The target is the HTH-type transcriptional regulator NsrR.

Target sequence: MRLTLHTDYAFRILMHLTANNESLSTIDQIAKIYNISKNHLVKVVNTLVKAGFVEAIRGKGGGLRLAFKPKEINLGAVVRATEPDFALVECFLPTNSCIISPTCGLKHIFNKAISNFLKELDSYNLHDLSLNKEKIAGIAKI

Starting nanobody, numbered sequentially along the chain: QVQLQESGGGLVQAGGSLRLSCAASGSISDLAIMGWYRQAPGKQREFVAISTAANNGYAGSVKGRFTISRDNAKNTVYLQMNSLEPEDTAVYYCNVLQGRNSYWGQGTQVTVSA

The predicted pose of the binder on its target:
């Protein structure tokens, strides 16, 4: 099981903004630091803005910042906003063709596994990530 | 489709209490994240409280005075507000995140007089 690149990049943006909360960061700056294509990064930023985690300040001297304090940005909420679904097997999909689907005990077990995965993430916020301000800010100075 | 309706707002004197309710029009998963936000005139919307499947969280300014709770059987989230201060005056908004979809209520006015 693998989370999407969309979610991976979303966390990189959020961690960067957490470490650099004293100023606005541009998409160009983040793209250069994390070696992410600008086009892909724009899509991820749009998702984060729509979900309410990031604020985009338009105009000259504009950029990105967190919409709320790091302690107020739940990790489980981010993953819900950036993942398309958590369909681990065919029978979670709208196009389910599994002939045993109505009575499948495996579907129940996987649903419980997904619930536990989300519940674990729900116990953390952006402040709980172990990256400290100085390490990320030192990387950005390079 | 989920529609949210906040209620329980009103005028209260400083030190008083109010209980806000937010009822959802449809079934809400036990895994949904529910929360309260507020916006005072001329200010940005700010976080108040969140209820997740794991725990509850609060803004520093309300911690110890406000309590979020939810009744999944009624598809309702509550905000118990005690020891209200004039600075708590705002429109309070309910938010539900279910899957990728984020739903917002229309808001309920809370006014705390000195």
């Amino acid at each position: 099981m693998r989370l999407t690149l969309h979610t991976d990049y979303a966390f990189r943006i959020l961690m960067h903004l957490t470490a650099n909360n004293e100023s606005l960061s541009t998409i160009d700056q983040i793209a250069k630091i994390y070696n992410i294509s600008k086009n892909h990064l724009v899509k991820v930023v749009n998702t984060l803005v729509k979900a309410g985690f990031v604020e985009a300040i338009r105009g000259k001297g504009g950029g990105l910042r967190l919409a709320f304090k790091p302690k107020e940005i739940n990790l489980g909420a981010v993953v819900r906003a950036t993942e398309p679904d958590f369909a681990l097997v065919e029978c979670f999909l709208p196009t389910n063709s599994c002939i045993i689907s109505p009575t499948c005990g495996l579907k129940h077990i996987f649903n419980k596994a997904i619930s536990n995965f989300l519940k674990e993430l729900d116990s953390y916020n952006l402040h709980d990530l172990s990256l400290n301000k100085e390490k990320i800010a030192g990387i950005a100075k390079i | 489709q989920v529609q949210l309706q906040e209620s329980g707002g009103g005028l209260v004197q400083a030190g008083g209490s109010l209980r806000l309710s937010c009822a959802a029009s449809g079934s809400i998963s036990d895994l949904a994240i529910m929360g309260w936000y507020r916006q005072a005139p001329g200010k940005q919307r700010e976080f108040v409280a969140i209820s997740t499947a794991a725990n509850n969280g609060y803004a520093g300014s309300v911690k110890g005075r406000f309590t979020i709770s939810r009744d999944n059987a009624k598809n309702t989230v509550y905000l118990q507000m005690n020891s209200l201060e004039p600075e708590d005056t705002a429109v309070y908004y309910c938010n539900v995140l279910q899957g990728r979809n984020s739903y917002w209520g229309q808001g309920t006015q809370v006014t705390v007089s000195a």

Every structure and outcome here is a computational prediction, and no binding has been measured.

The first variant changes N to Y at position 55, in the binder's CDR2, and predicted binding is greatly reduced. N55 only grazes the target's D122 and S123, yet with tyrosine the binder cannot be placed reliably. The ring may be too bulky beside this helix. The starting design remains the incumbent, the best design so far.

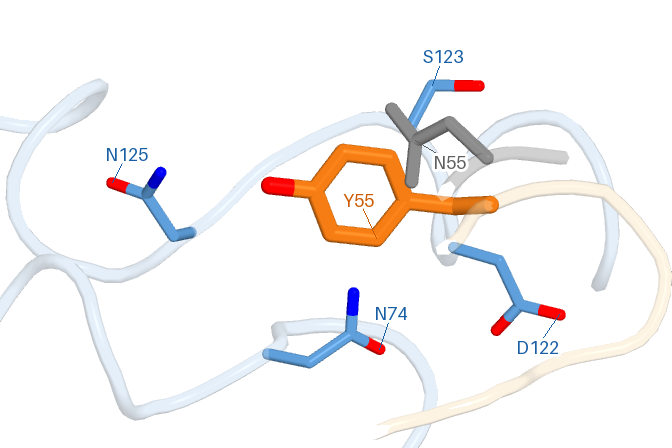
N to Y at position 55, with the old side chain gray, the new one orange, and target residues including D122 and S123 blue. Here and below, any dashes link polar atoms that lie close in one sampled model; the description keeps to bonds found in a majority of the models.

Next come L to Y at position 31 and I to V at position 33, in CDR1, with G to L at position 99, in CDR3. Predicted binding is improved, and all three are carried forward. Y31 keeps the backbone hydrogen bond to target R80 and extends its packing from S115 to I114 and L118, hydrophobic partners that suit a ring. V33 still rests on target A77 and R80. Where glycine merely brushed R80, L99 makes a backbone hydrogen bond to it and lies against target D85 and F86. This variant alone cannot apportion the credit.

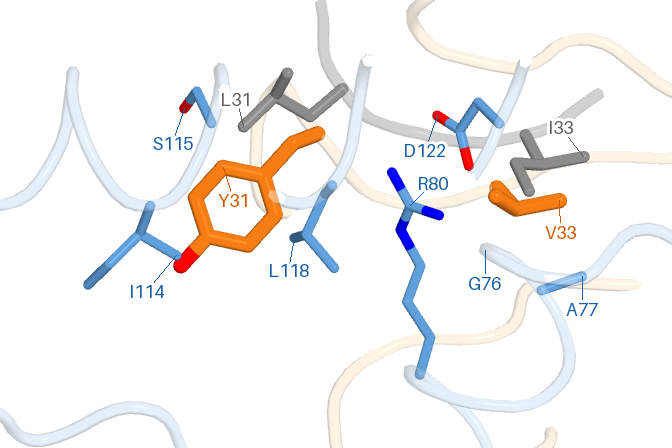
L to Y at position 31 and I to V at position 33, with target A77, R80, I114, S115 and L118.

Changing A to D at position 53 and N to V at position 55 also scores above the incumbent, and both edits stay. D53 gives up alanine's packing on target K119 and its backbone hydrogen bond to D122, finding no stable partner. V55, however, settles against D122, and binder T52 gains a hydrogen bond to it. A better seating of CDR2 may outweigh the losses.

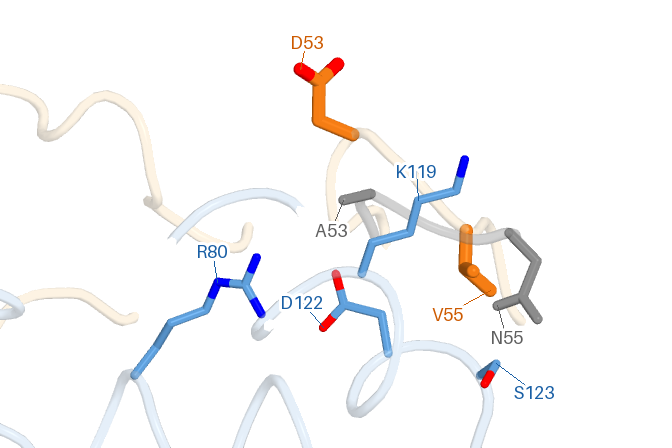
A to D at position 53 and N to V at position 55, with target K119, D122 and S123.

A variant combining A to V at position 54, L to V at position 97 and L to S at position 99 scores far below the incumbent. V54 still meets target K119, but the shorter V97 loses target F53 and A77. S99 trades the backbone hydrogen bond with target R80 for a bond to the P84 backbone. Binder R100 shifts a backbone bond from R80 to A81, while binder Y31 and Q44 lose hydrogen bonds to target N111 and E55. CDR3 seems to slip, though no single edit can be blamed.

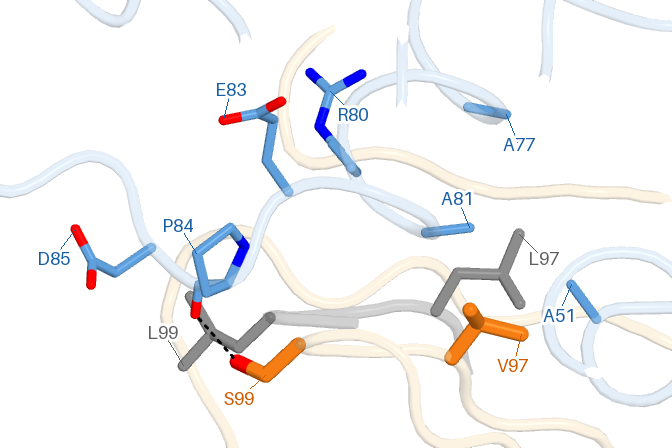
L to V at position 97 and L to S at position 99, with target A51, A77, R80 and P84.

With A to S at position 54, V to T at position 55 and L to I at position 97, predicted binding is reduced. S54 adds a hydrogen bond to target D122, and T55 packs there as valine does. I97 picks up target R80 but loses A51 and A77, so its different branching may cost more than the new bond returns.

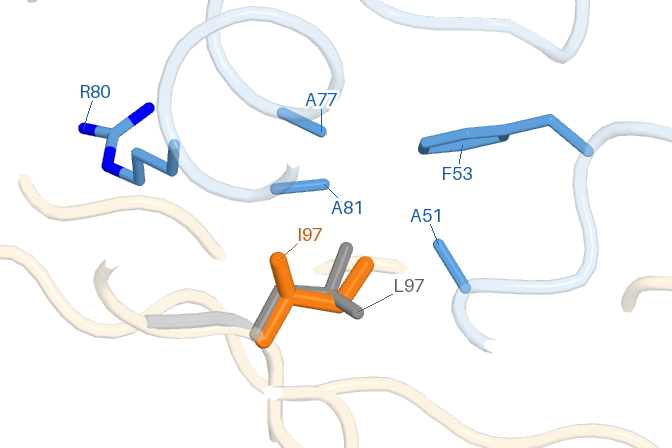
L to I at position 97, with target A51, F53, A77, R80 and A81.

The edit T to V at position 52 sharply reduces predicted binding. T52 both packs against target D122 and hydrogen bonds to it, whereas the valine variant yields no trustworthy complex. Valine has nearly threonine's shape, which points to the missing hydroxyl.

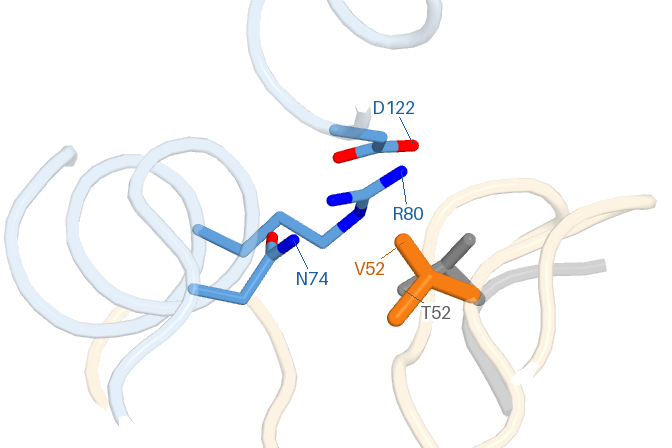
T to V at position 52, with target N74, R80 and D122.

In CDR3, S to T at position 102 scores below the incumbent. Both side chains lie against target K50 and A51, but binder L97 loses its contact with target A81. The added methyl may nudge the loop.

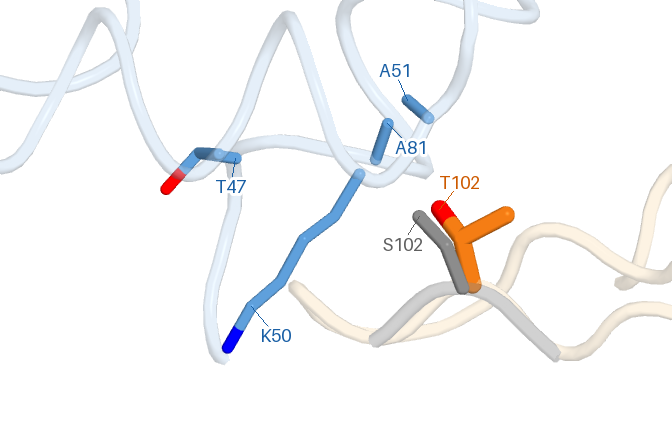
S to T at position 102, with target K50, A51 and A81.

The next variant has V to L at position 33, Q to D at position 98 and S to F at position 102. Predicted binding is much reduced. L33 keeps valine's partners, D98 loses glutamine's faint contact with target R80, and F102 reaches target A81. Although binder D53 gains a salt bridge to R80, T52 loses its hydrogen bond to target D122, V55 leaves D122, and L97 leaves target A51. The larger side chains may push the binder out of its earlier fit.

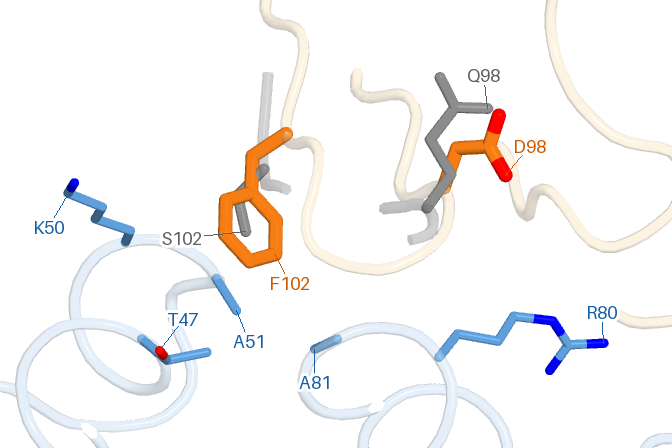
S to F at position 102 and Q to D at position 98, with target K50, A51, R80 and A81.

Changing R to T at position 100 scores far below the incumbent. Binder R100 hydrogen bonds to target T4 and the T82 backbone, and lies along H6, T82 and P84. Threonine preserves the backbone pairing with target R80 and E83 but loses T4, H6 and T82, presumably for lack of reach.

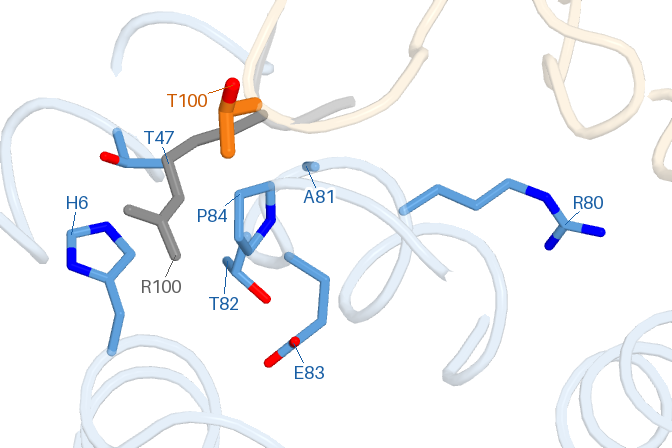
R to T at position 100, with target H6, T82, E83 and P84.

With T to N at position 52, predicted binding is greatly reduced. Threonine's hold on target D122 gives way to a complex too uncertain to interpret. Asparagine can also donate hydrogen bonds, so the position appears to need a particular geometry as well as polarity.

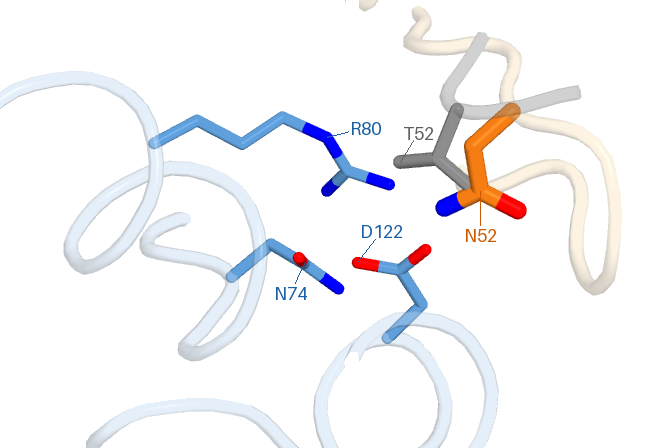
T to N at position 52, with target N74, R80 and D122.

Together, V to P at position 33, R to S at position 100 and S to N at position 102 score far below the incumbent. No dependable binding mode emerges, so there are no new contacts to compare. Serine lacks arginine's reach toward target T4 and H6, and proline may distort CDR1, but the effects cannot be separated.

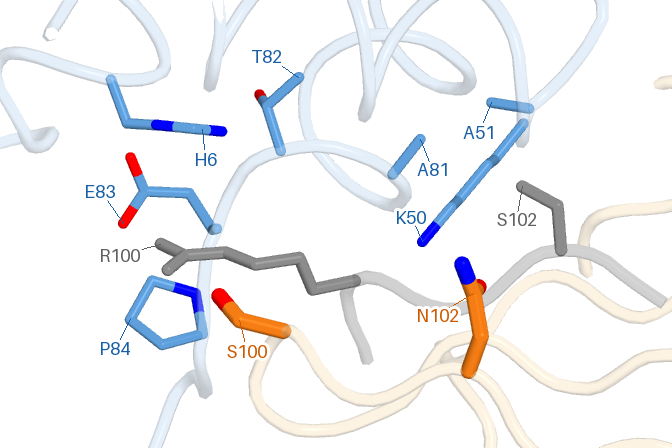
R to S at position 100 and S to N at position 102, with target H6, K50, A51 and T82.

The edit V to I at position 33 restores the starting residue, and predicted binding is strongly reduced. Either side chain touches target A77 and R80. With isoleucine, however, binder T52 loses its hydrogen bond to target D122, and binder L97 moves off target A51 and F53. In this background, one extra carbon seems enough to disturb both neighbouring loops.

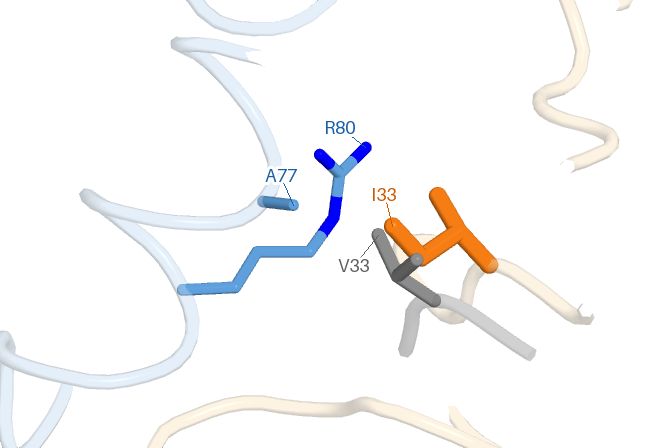
V to I at position 33, with target A77 and R80.

A variant with L to F at position 97 scores far below the incumbent. Phenylalanine meets the same target residues as leucine, A51, F53, A77 and A81, so the contacts do not explain the drop. A rigid ring may simply fit this patch less well.

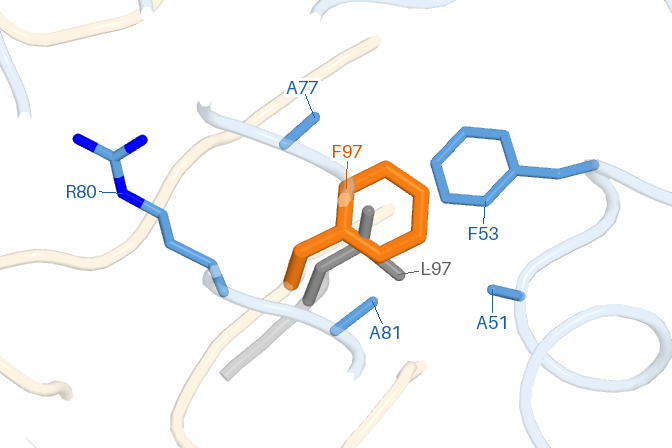
L to F at position 97, with target A51, F53, A77 and A81.

After R to L at position 100, predicted binding is much reduced. Leucine keeps the backbone pairing and covers target T82, E83 and P84, but loses H6 and the hydrogen bonds to T4 and T82. Hydrophobic packing apparently cannot replace a long side chain with a polar tip.

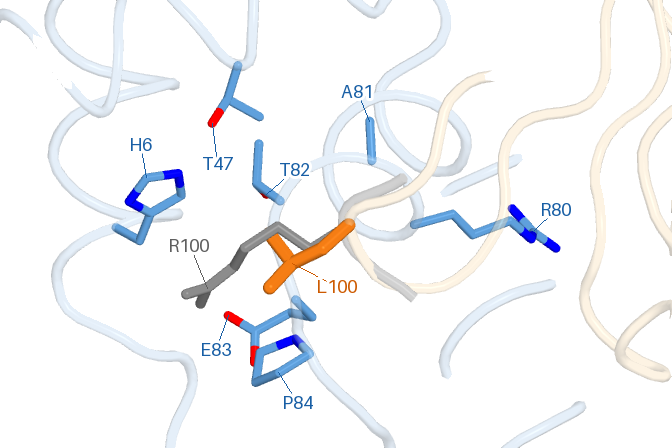
R to L at position 100, with target H6, T82, E83 and P84.

Changing L to N at position 99 improves predicted binding, and this variant becomes the incumbent. Like leucine, N99 pairs its backbone with target R80 and rests on P84, so the contacts leave the gain unexplained. A polar amide may be more comfortable near the target's acidic E83 and D85.

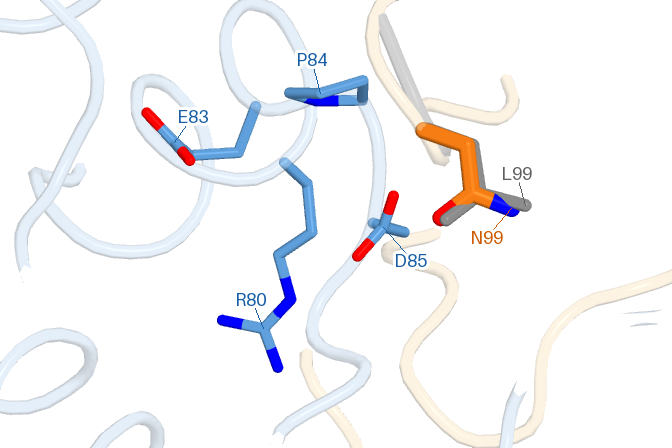
L to N at position 99, with target R80, E83, P84 and D85.

On this new incumbent, T to V at position 52 is tried again and scores far below it. This time the complex can be read: V52 touches target D122 without threonine's hydrogen bond, while binder A54 and V55 lose target K119 and D122, respectively. The hydroxyl probably helps hold CDR2 against the helix.

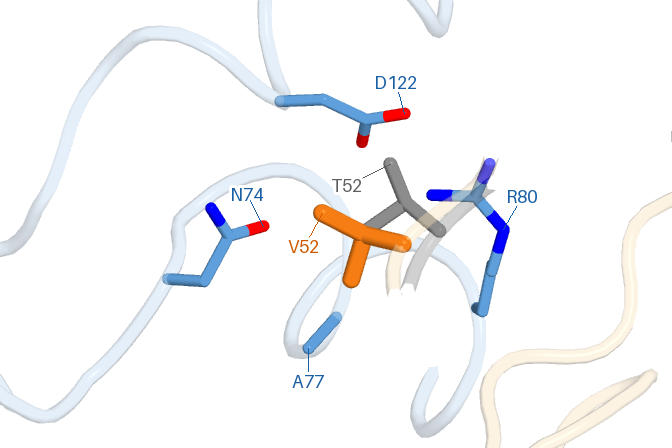
T to V at position 52, with target N74, A77, R80 and D122.

The best design overall carries L to Y at position 31, I to V at position 33, A to D at position 53, N to V at position 55 and G to N at position 99. Its predicted binding is greatly improved over the start, and its interface is modelled with confidence.

Final sequence: QVQLQESGGGLVQAGGSLRLSCAASGSISDYAVMGWYRQAPGKQREFVAISTDAVNGYAGSVKGRFTISRDNAKNTVYLQMNSLEPEDTAVYYCNVLQNRNSYWGQGTQVTVSA

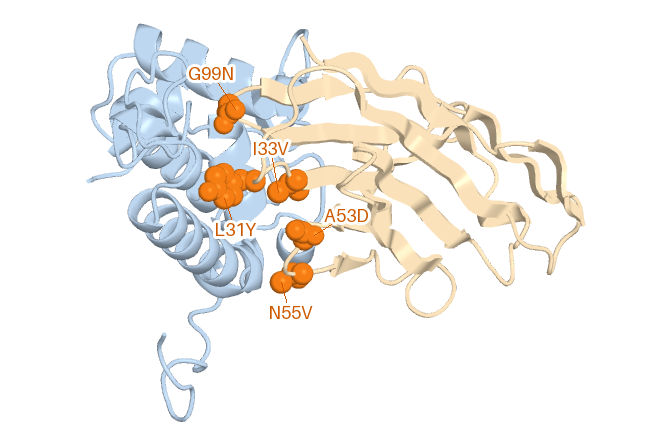
The whole final complex, with the target pale blue, the binder pale orange and the side chains that differ from the start as orange spheres.

Against NsrR, the predictions favor a binder anchored by threonine at 52, whose hydroxyl meets target D122, leucine at 97, which fits the hydrophobic patch of target A51, F53, A77 and A81, and arginine at 100, which reaches target T4, H6 and T82. They prefer a compact valine at 33, and asparagine over leucine at 99, with the CDR3 backbone paired to target R80 and E83. Tyrosine at 31, against target I114 and L118, and valine at 55 belong to the favored design, though neither is tested alone. The binder's unedited framework residues Y37 and F47 pack against target F68.

The predictions disfavor a bulky ring at 55, extra bulk at 33, replacing threonine at 52, reshaping leucine at 97, shortening arginine at 100 and enlarging serine at 102. New contacts elsewhere, even a salt bridge, do not make up for disturbed anchors in these models.